# Mutating a nanobody against the B5 domain of phenylalanine–tRNA ligase

A surface that mixes nonpolar side chains, charged groups and exposed backbone poses a chemical problem: a binder must cover the greasy parts while replacing the water it strips from the polar ones. Here that surface belonged to the B5 domain of the phenylalanine–tRNA ligase beta subunit from Nitrobacter winogradskyi. All structures and binding effects were computed, and would need experiments to confirm them.

Target sequence: PEDRVIDFPLSEIKRLAAIDVPLVEVRRILGHLGFMVAGSGPVVKVAIPTWRTDVQGKADLVEEIVRIVGVDKVPM

Starting nanobody: QVQLVESGGGLVQAGGSLRLSCAASGFTFDDIFLYWYRQAPGKEREWVAAIDTLLGVTRYADSVKGRFTISRDNAKNTVYLQMNSLKPEDTAVYYCNVREFDDSGDYEEYWGQGTQVTVSA

A model of the two together, with the target as the first chain:
């Protein structure tokens, strides 16, 4: 298959960007950007389109999410 | 146990339409990735379209974009491929393929037996 599927622990968003994003919002953001997402646990599967060569791993997915959410959310 | 059954193929003239179905038994389509592939005689199997069944995110090969639409009906455990503006080049056996991933990133892959689509000039 041409898609690359990776495991995306939702905790990576908090770990790398220090924000909390609910799963529903994560799915909505990634779906809008063209990623396919499966799973409802703490780790989801993300299918990365072949034309997104700039997305290689978990950190890149966090960056995509942060761009949509904004950086003005600060953890307490 | 897990079975995928394609249906809806047939003979149609160029410019016509068909709707293919992929129905599953032995598991539920509500949170999986599903792909349509096709294979013409003497050619390698090629990807056509994909959908995640939870959010309905879709993808298409360039050769079918704008003409084919993939959709799902999770209540019926079925995914559809609506094929419009068919061309003789679309003639192939069409297969649905499901990839079910575990937590380690390994997956099981399931294929249907295929449904023949023939588009006459």
């Amino acid at each position: 298959p041409e898609d690359r599927v990776i495991d995306f622990p939702l905790s990576e968003i908090k770990r790398l960007a220090a924000i909390d994003v609910p799963l529903v919002e994560v799915r909505r953001i990634l779906g809008h950007l063209g990623f396919m997402v499966a799973g409802s646990g703490p780790v989801v599967k993300v299918a990365i389109p072949t034309w997104r060569t700039d997305v290689q791993g978990k950190a890149d997915l966090v960056e995509e999410i942060v761009r949509i959410v904004g950086v003005d959310k600060v953890p307490m | 146990q897990v079975q995928l059954v394609e249906s809806g193929g047939g003979l149609v003239q160029a410019g016509g339409s068909l709707r293919l179905s992929c129905a599953a038994s032995g598991f539920t389509f509500d949170d999986i990735f599903l792909y349509w592939y096709r294979q013409a005689p003497g050619k390698e199997r090629e990807w056509v379209a994909a959908i995640d069944t939870l959010l309905g995110v879709t993808r298409y090969a360039d050769s079918v974009k704008g003409r084919f639409t993939i959709s799902r009906d999770n209540a019926k455990n079925t995914v559809y491929l609506q094929m419009n503006s068919l061309k003789p080049e679309d003639t192939a056996v069409y297969y649905c393929n499901v990839r079910e991933f575990d937590d380690s990133g390994d997956y099981e892959e399931y294929w249907g037996q295929g449904t023949q689509v023939t588009v006459s000039a």

Residues are numbered sequentially along each chain, without an antibody numbering scheme. Each design was made from and compared with the reference, the best design so far, which was initially the starting nanobody.

## Phenylalanine in place of Leu54

Phenylalanine in place of Leu54, in CDR2, ranked about level with the reference. Both side chains lay against the target's helical Arg27, so the ring apparently offered little over leucine. The binder's Asp31 stopped packing on target Gly39, and the mutation was not kept.

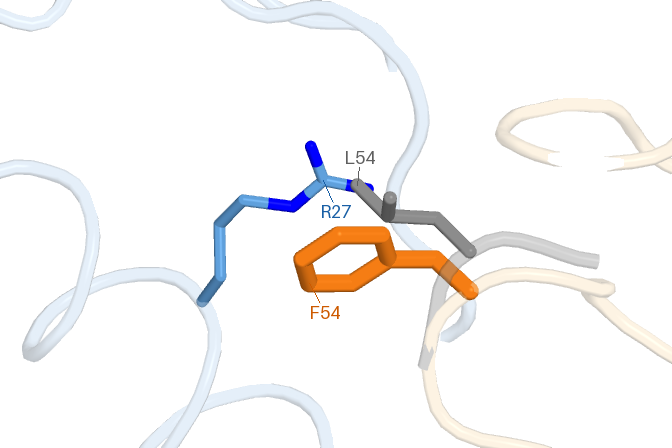
Phenylalanine in place of Leu54 beside Arg27, with the old side chain gray, the new one orange and the target blue. Here and below, any dashes link polar atoms that lie close in one sampled model; the discussion ignores those that don't recur across predictions.

## Leucine in place of Ile51, tyrosine in place of Arg59

Leucine in place of Ile51 with tyrosine in place of Arg59, both in CDR2, ranked far worse and gave no reliable pose. Ile51 had only grazed the target's Met36. Arg59 had formed a salt bridge with target Asp3, hydrogen-bonded to the backbone of Gly34 and Ala47, and packed against Met36, Pro49 and Trp51. Its loss was the likelier cause, though this pair could not establish that.

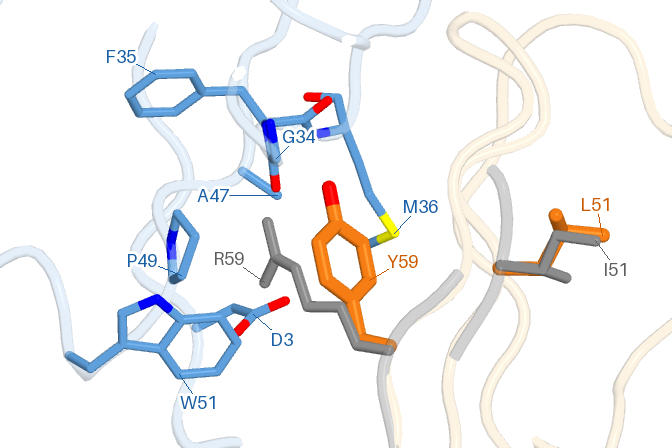
Leu51 and Tyr59 laid onto the earlier pose, near target Asp3, Gly34, Met36 and Ala47.

## Valine in place of Arg59

Valine in place of Arg59 alone was predicted to impair binding severely, leaving the pose uncertain. Like tyrosine, valine lacks the positively charged guanidinium group that can engage a carboxylate and backbone carbonyls at once, which probably explained the loss.

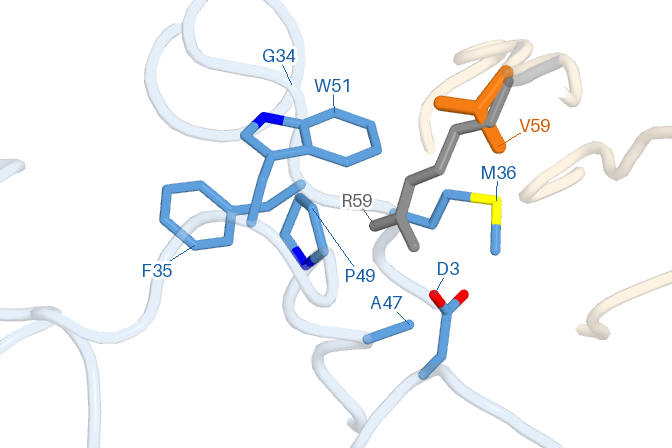
Val59 laid onto the earlier pose, near target Asp3, Gly34, Met36 and Ala47.

## Glycine in place of Phe33

Glycine in place of Phe33, in CDR1, greatly underperformed in silico, and no dependable complex emerged. The ring had covered the target's Val5, Met36, Val37, Ala38 and Ala47, a nonpolar patch of strand residues that glycine would presumably leave bare.

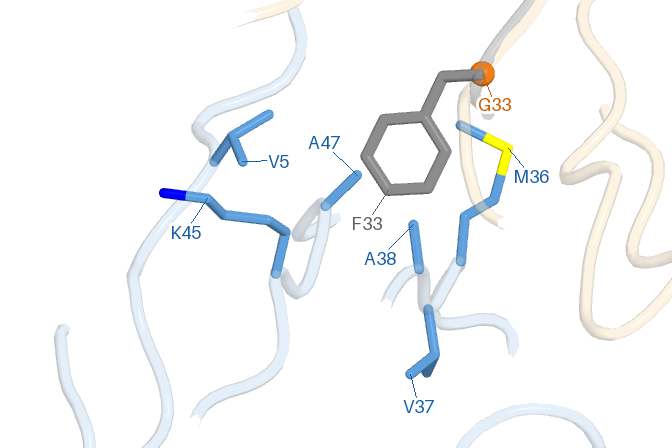
Gly33 laid onto the earlier pose, facing target Val5, Met36, Ala38 and Ala47.

## Asparagine in place of Leu55

Asparagine in place of Leu55, in CDR2, was neutral by the score and was not kept. The amide rested on target Arg27 as leucine had, suggesting that this position did not need a hydrophobic group. The binder's Asp31 again lost its packing on target Gly39.

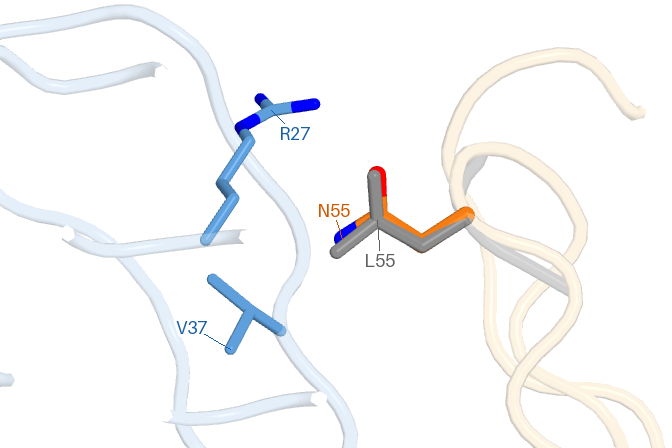
Asparagine in place of Leu55, with target Arg27 and Val37.

## Aspartate in place of Phe101

Aspartate in place of Phe101, in CDR3, was expected to hurt badly, and its pose was unreliable. Phenylalanine had packed against the target's Val5 and Lys45. Although a carboxylate could in principle pair with lysine, nonpolar cover seemed to matter more here.

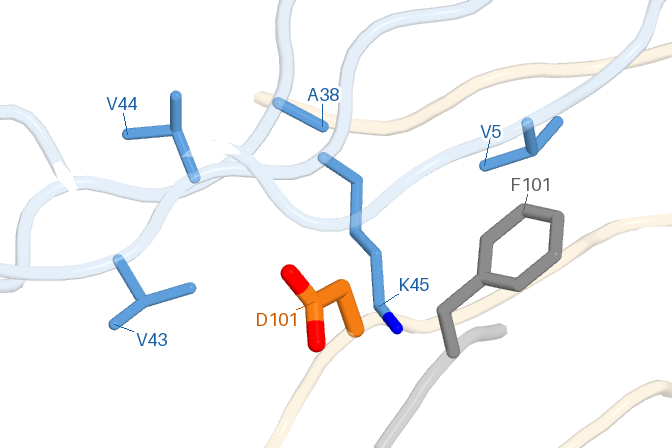
Aspartate in place of Phe101, near target Val5, Ala38 and Lys45.

## Alanine in place of Phe33

Alanine in place of Phe33 ranked worse, again without a trustworthy pose. A methyl group was nonpolar but probably too small to span the target patch from Val5 to Ala38.

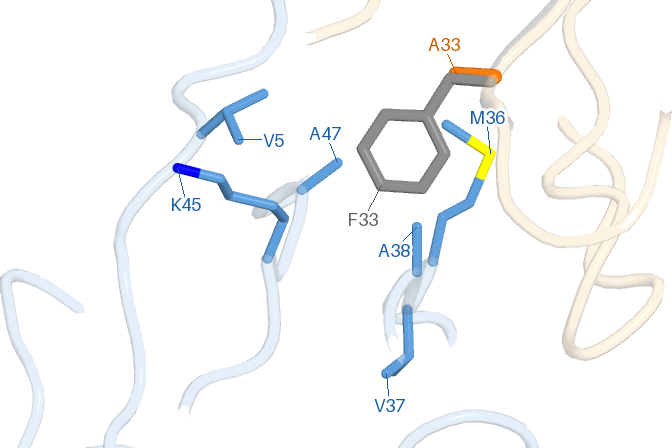
Ala33 laid onto the earlier pose, facing target Val5, Met36, Ala38 and Ala47.

## Glycine in place of Leu55

Glycine in place of Leu55 outperformed the reference in silico and replaced it. Leucine had packed on target Arg27, whereas glycine only brushed it, so added contact was not the reason. Glycine may have eased the CDR2 turn by allowing backbone angles unfavorable for both leucine and asparagine.

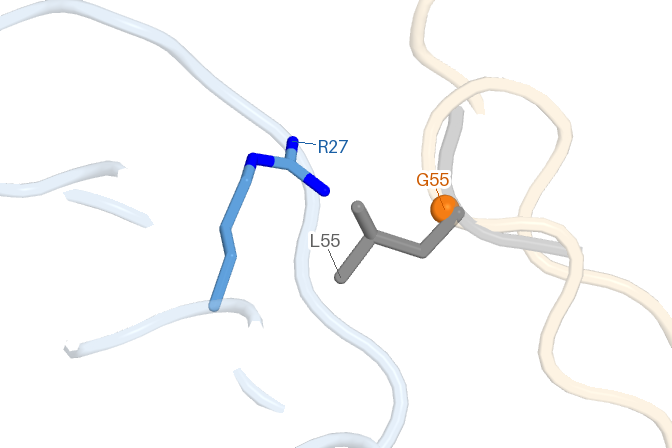
Glycine in place of Leu55, beside target Arg27.

## Serine in place of Glu108

Serine in place of Glu108, in CDR3, left the ranking essentially unchanged and was not adopted. Neither residue touched the target consistently. Around target Lys45, the binder gained a backbone hydrogen bond from Gly105 and lost packing from Phe33.

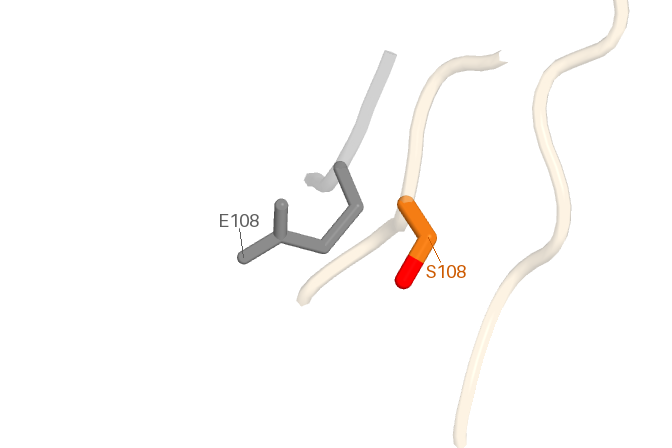
Serine in place of Glu108, with no target residue close enough to draw.

## Valine in place of Arg59, alongside Gly55

Valine in place of Arg59, now in the Gly55 reference, was far inferior by the score and yielded no credible pose. Arginine had still held target Asp3 and the backbone of Gly34 and Ala47, and the altered loop evidently could not compensate for its removal.

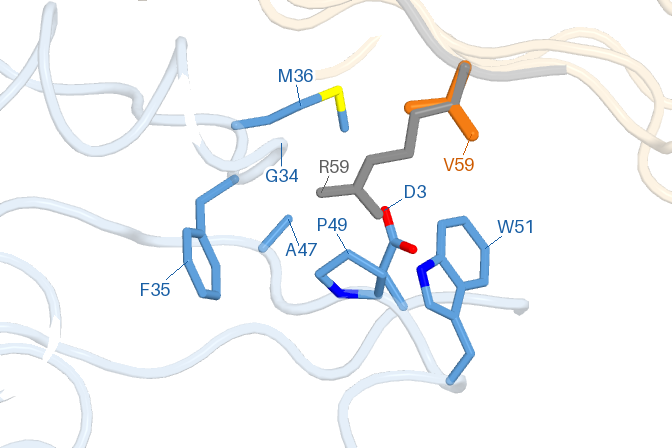
Val59 laid onto the earlier pose, near target Asp3, Gly34, Ala47 and Pro49.

## Isoleucine in place of Phe29, serine in place of Glu108

Isoleucine in place of Phe29, in CDR1, with serine in place of Glu108 was predicted to improve binding, and both entered the reference. Neither position made steady target contact before or after. The binder's Arg99 now packed on target Glu2, while its Glu109 came close to that same negative charge. Since Ser108 alone had been neutral, the gain pointed to Ile29 or the combination, perhaps through loop positioning.

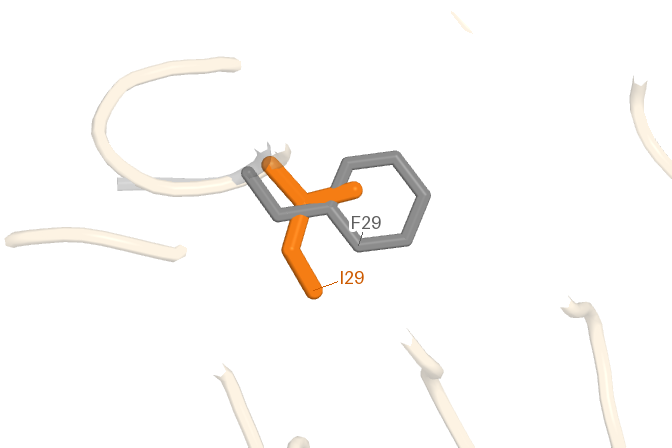
Isoleucine in place of Phe29, with no target residue close enough to draw.

## Glutamate in place of Tyr107

Glutamate in place of Tyr107, in CDR3, was far superior by the score and was carried forward. Tyrosine had skimmed target Glu2, and glutamate made no lasting contact. The binder also lost Arg99's packing on Glu2 and a salt bridge from Asp31 to target Arg27. The contacts did not explain so large a gain.

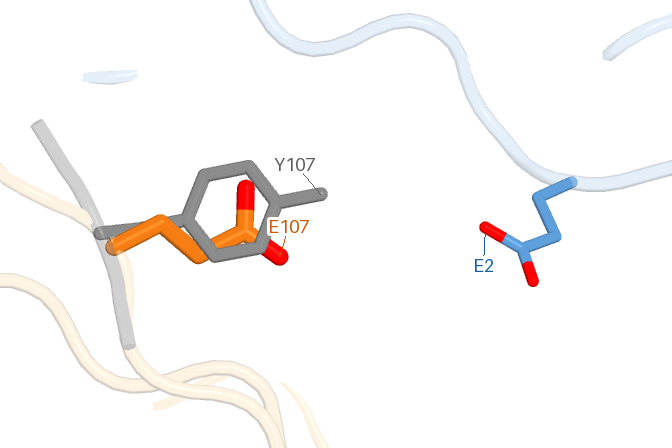
Glutamate in place of Tyr107, with target Glu2.

## Tyrosine in place of Phe33, phenylalanine in place of Leu54

Tyrosine in place of Phe33 with phenylalanine in place of Leu54 ranked far worse, with no well-defined pose. Phe33 had covered the target's nonpolar patch and Lys45, while Leu54 had met Arg27. Phe54 had earlier been neutral, which cast suspicion on burying a hydroxyl at position 33, but tyrosine was never tested alone.

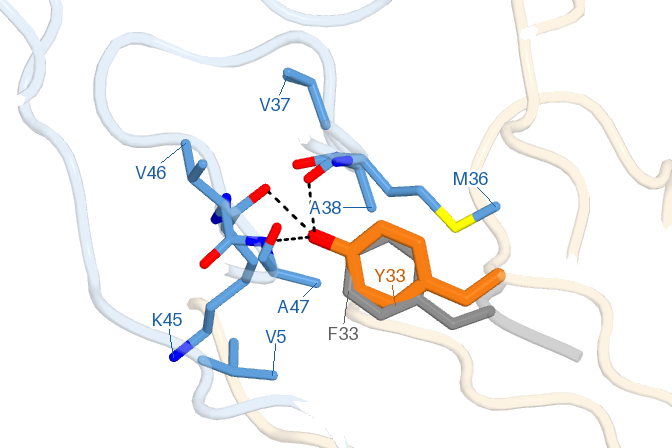
Tyrosine in place of Phe33, facing target Val5, Met36, Lys45 and Ala47.

## Alanine in place of Phe33, alongside Glu107

Alanine in place of Phe33 underperformed heavily in silico against this later reference, and the complex could not be placed reliably. Gains elsewhere had apparently not reduced the need for a ring over target Val5, Met36 and Ala47.

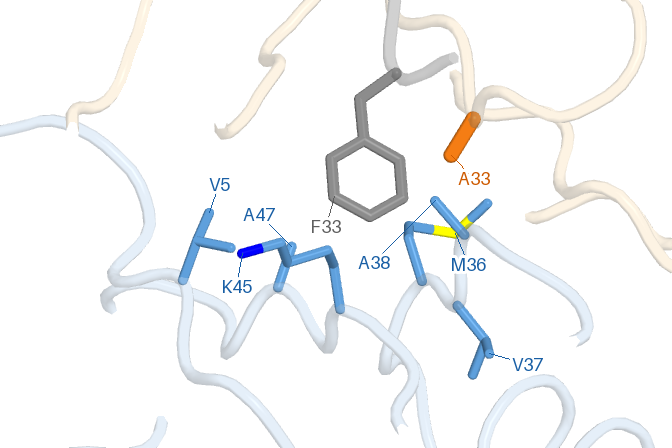
Alanine in place of Phe33, facing target Val5, Met36, Lys45 and Ala47.

## Phenylalanine in place of Leu54, glycine in place of Asp106

Phenylalanine in place of Leu54 with glycine in place of Asp106, in CDR3, was expected to hurt. Position 54 still packed on target Arg27, and position 106 had no steady contact either way. The binder regained Asp31's salt bridge to Arg27 and moved Glu109 away from target Glu2. However, it lost framework Trp47's packing on target Trp51 and Arg99's hydrogen bond to the target's Asp3 backbone. Those losses may have dominated, though neither mutation could be singled out.

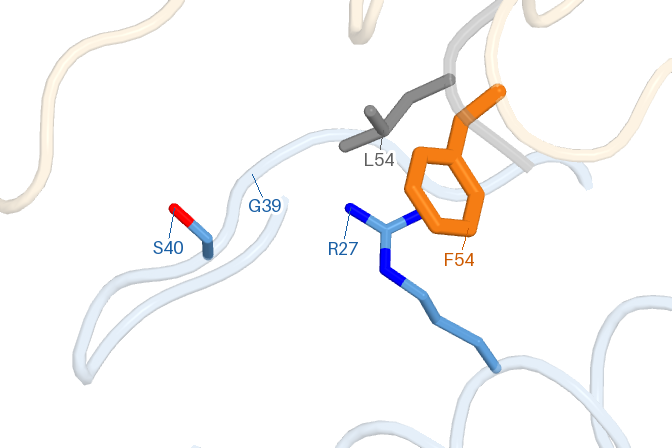
Phenylalanine in place of Leu54, with target Arg27, Gly39 and Ser40.

## Aspartate in place of Phe33, threonine in place of Val57

Aspartate in place of Phe33 with threonine in place of Val57, in CDR2, was predicted to impair binding greatly and left the pose unresolved. Both original residues had packed on target Met36, with Val57 also touching Gly31. A charge on the nonpolar patch was the more plausible culprit, but the effects were not separated.

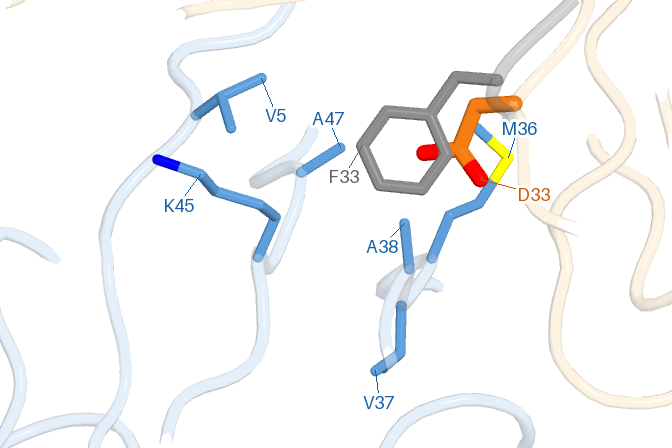
Asp33 laid onto the earlier pose, facing target Val5, Met36, Lys45 and Ala47.

## Glycine in place of Val57, serine in place of Asp102

Glycine in place of Val57 with serine in place of Asp102, in CDR3, ranked much the same as the reference, which stayed. Valine's packing on target Gly31 and Met36 dwindled to a slight touch on Met36, and the binder's Phe101 lost target Ala38. Position 102 made no steady contact before or after. Val57 therefore looked dispensable, unless Ser102 offset its loss.

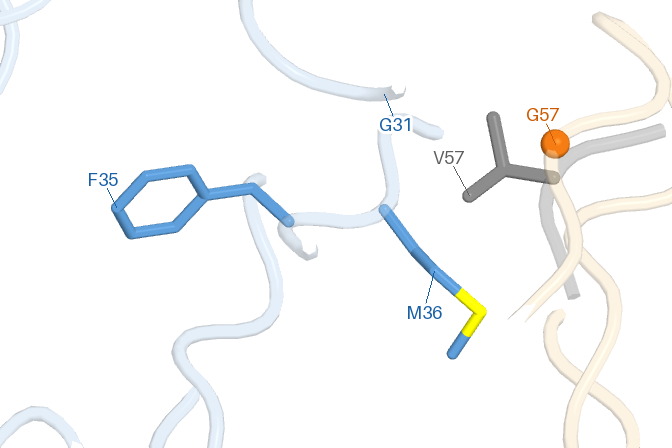
Glycine in place of Val57, with target Gly31, Phe35 and Met36.

## Phenylalanine in place of Tyr35

Phenylalanine in place of the binder's Tyr35, in CDR1, was far inferior by the score. The ring still packed on target Met36, but the hydrogen bond and packing with target Asp3 disappeared. Separating the binder's Glu109 from target Glu2 did not compensate. As only a hydroxyl had been removed, its bond to Asp3 was probably important.

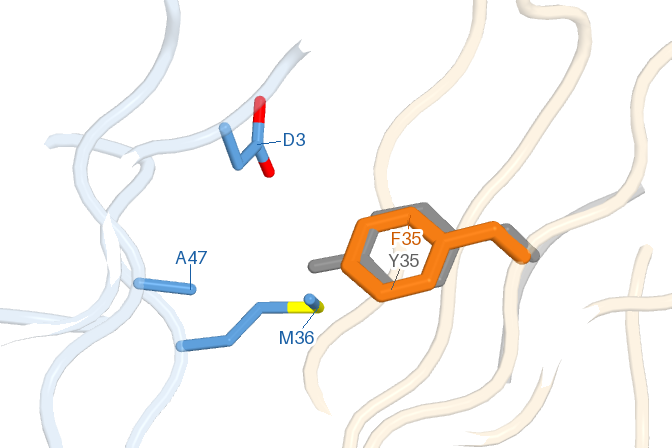
Phenylalanine in place of Tyr35, with target Asp3, Met36 and Ala47.

## What the predictions favored at this site

The best design carried Ile29, Gly55, Glu107 and Ser108. It ranked far better than the start and had a confidently predicted interface.

Final nanobody: QVQLVESGGGLVQAGGSLRLSCAASGFTIDDIFLYWYRQAPGKEREWVAAIDTLGGVTRYADSVKGRFTISRDNAKNTVYLQMNSLKPEDTAVYYCNVREFDDSGDESEYWGQGTQVTVSA

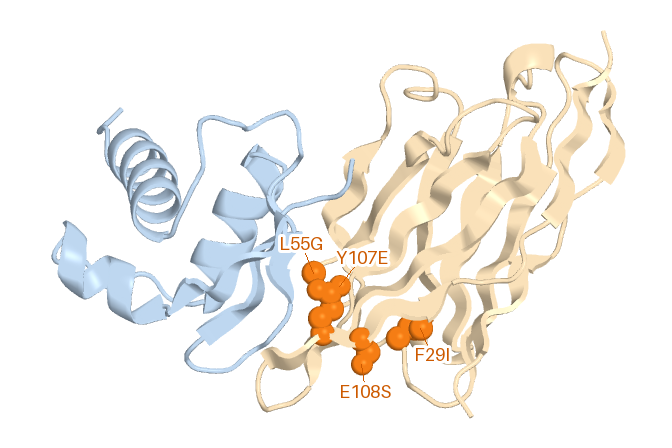
The final complex, with the target pale blue, the binder pale orange and the side chains that differ from the start as orange spheres.

The predictions favored keeping the binder's Phe33 and Phe101 over the target's strands around Val5, Met36, Ala38, Lys45 and Ala47. Beside that patch, they favored two polar partners for target Asp3: the hydroxyl of Tyr35 and the guanidinium of Arg59, which also bonded to the target backbone.

The edge near target Arg27 was more tolerant, with glycine preferred at binder position 55. None of the retained mutations made a substantial direct contact, so their predicted benefit was probably indirect. The changes to avoid were small or acidic residues at binder positions 33 and 101, probably a hydroxyl on the ring at 33, and any loss of Arg59 or the Tyr35 hydroxyl.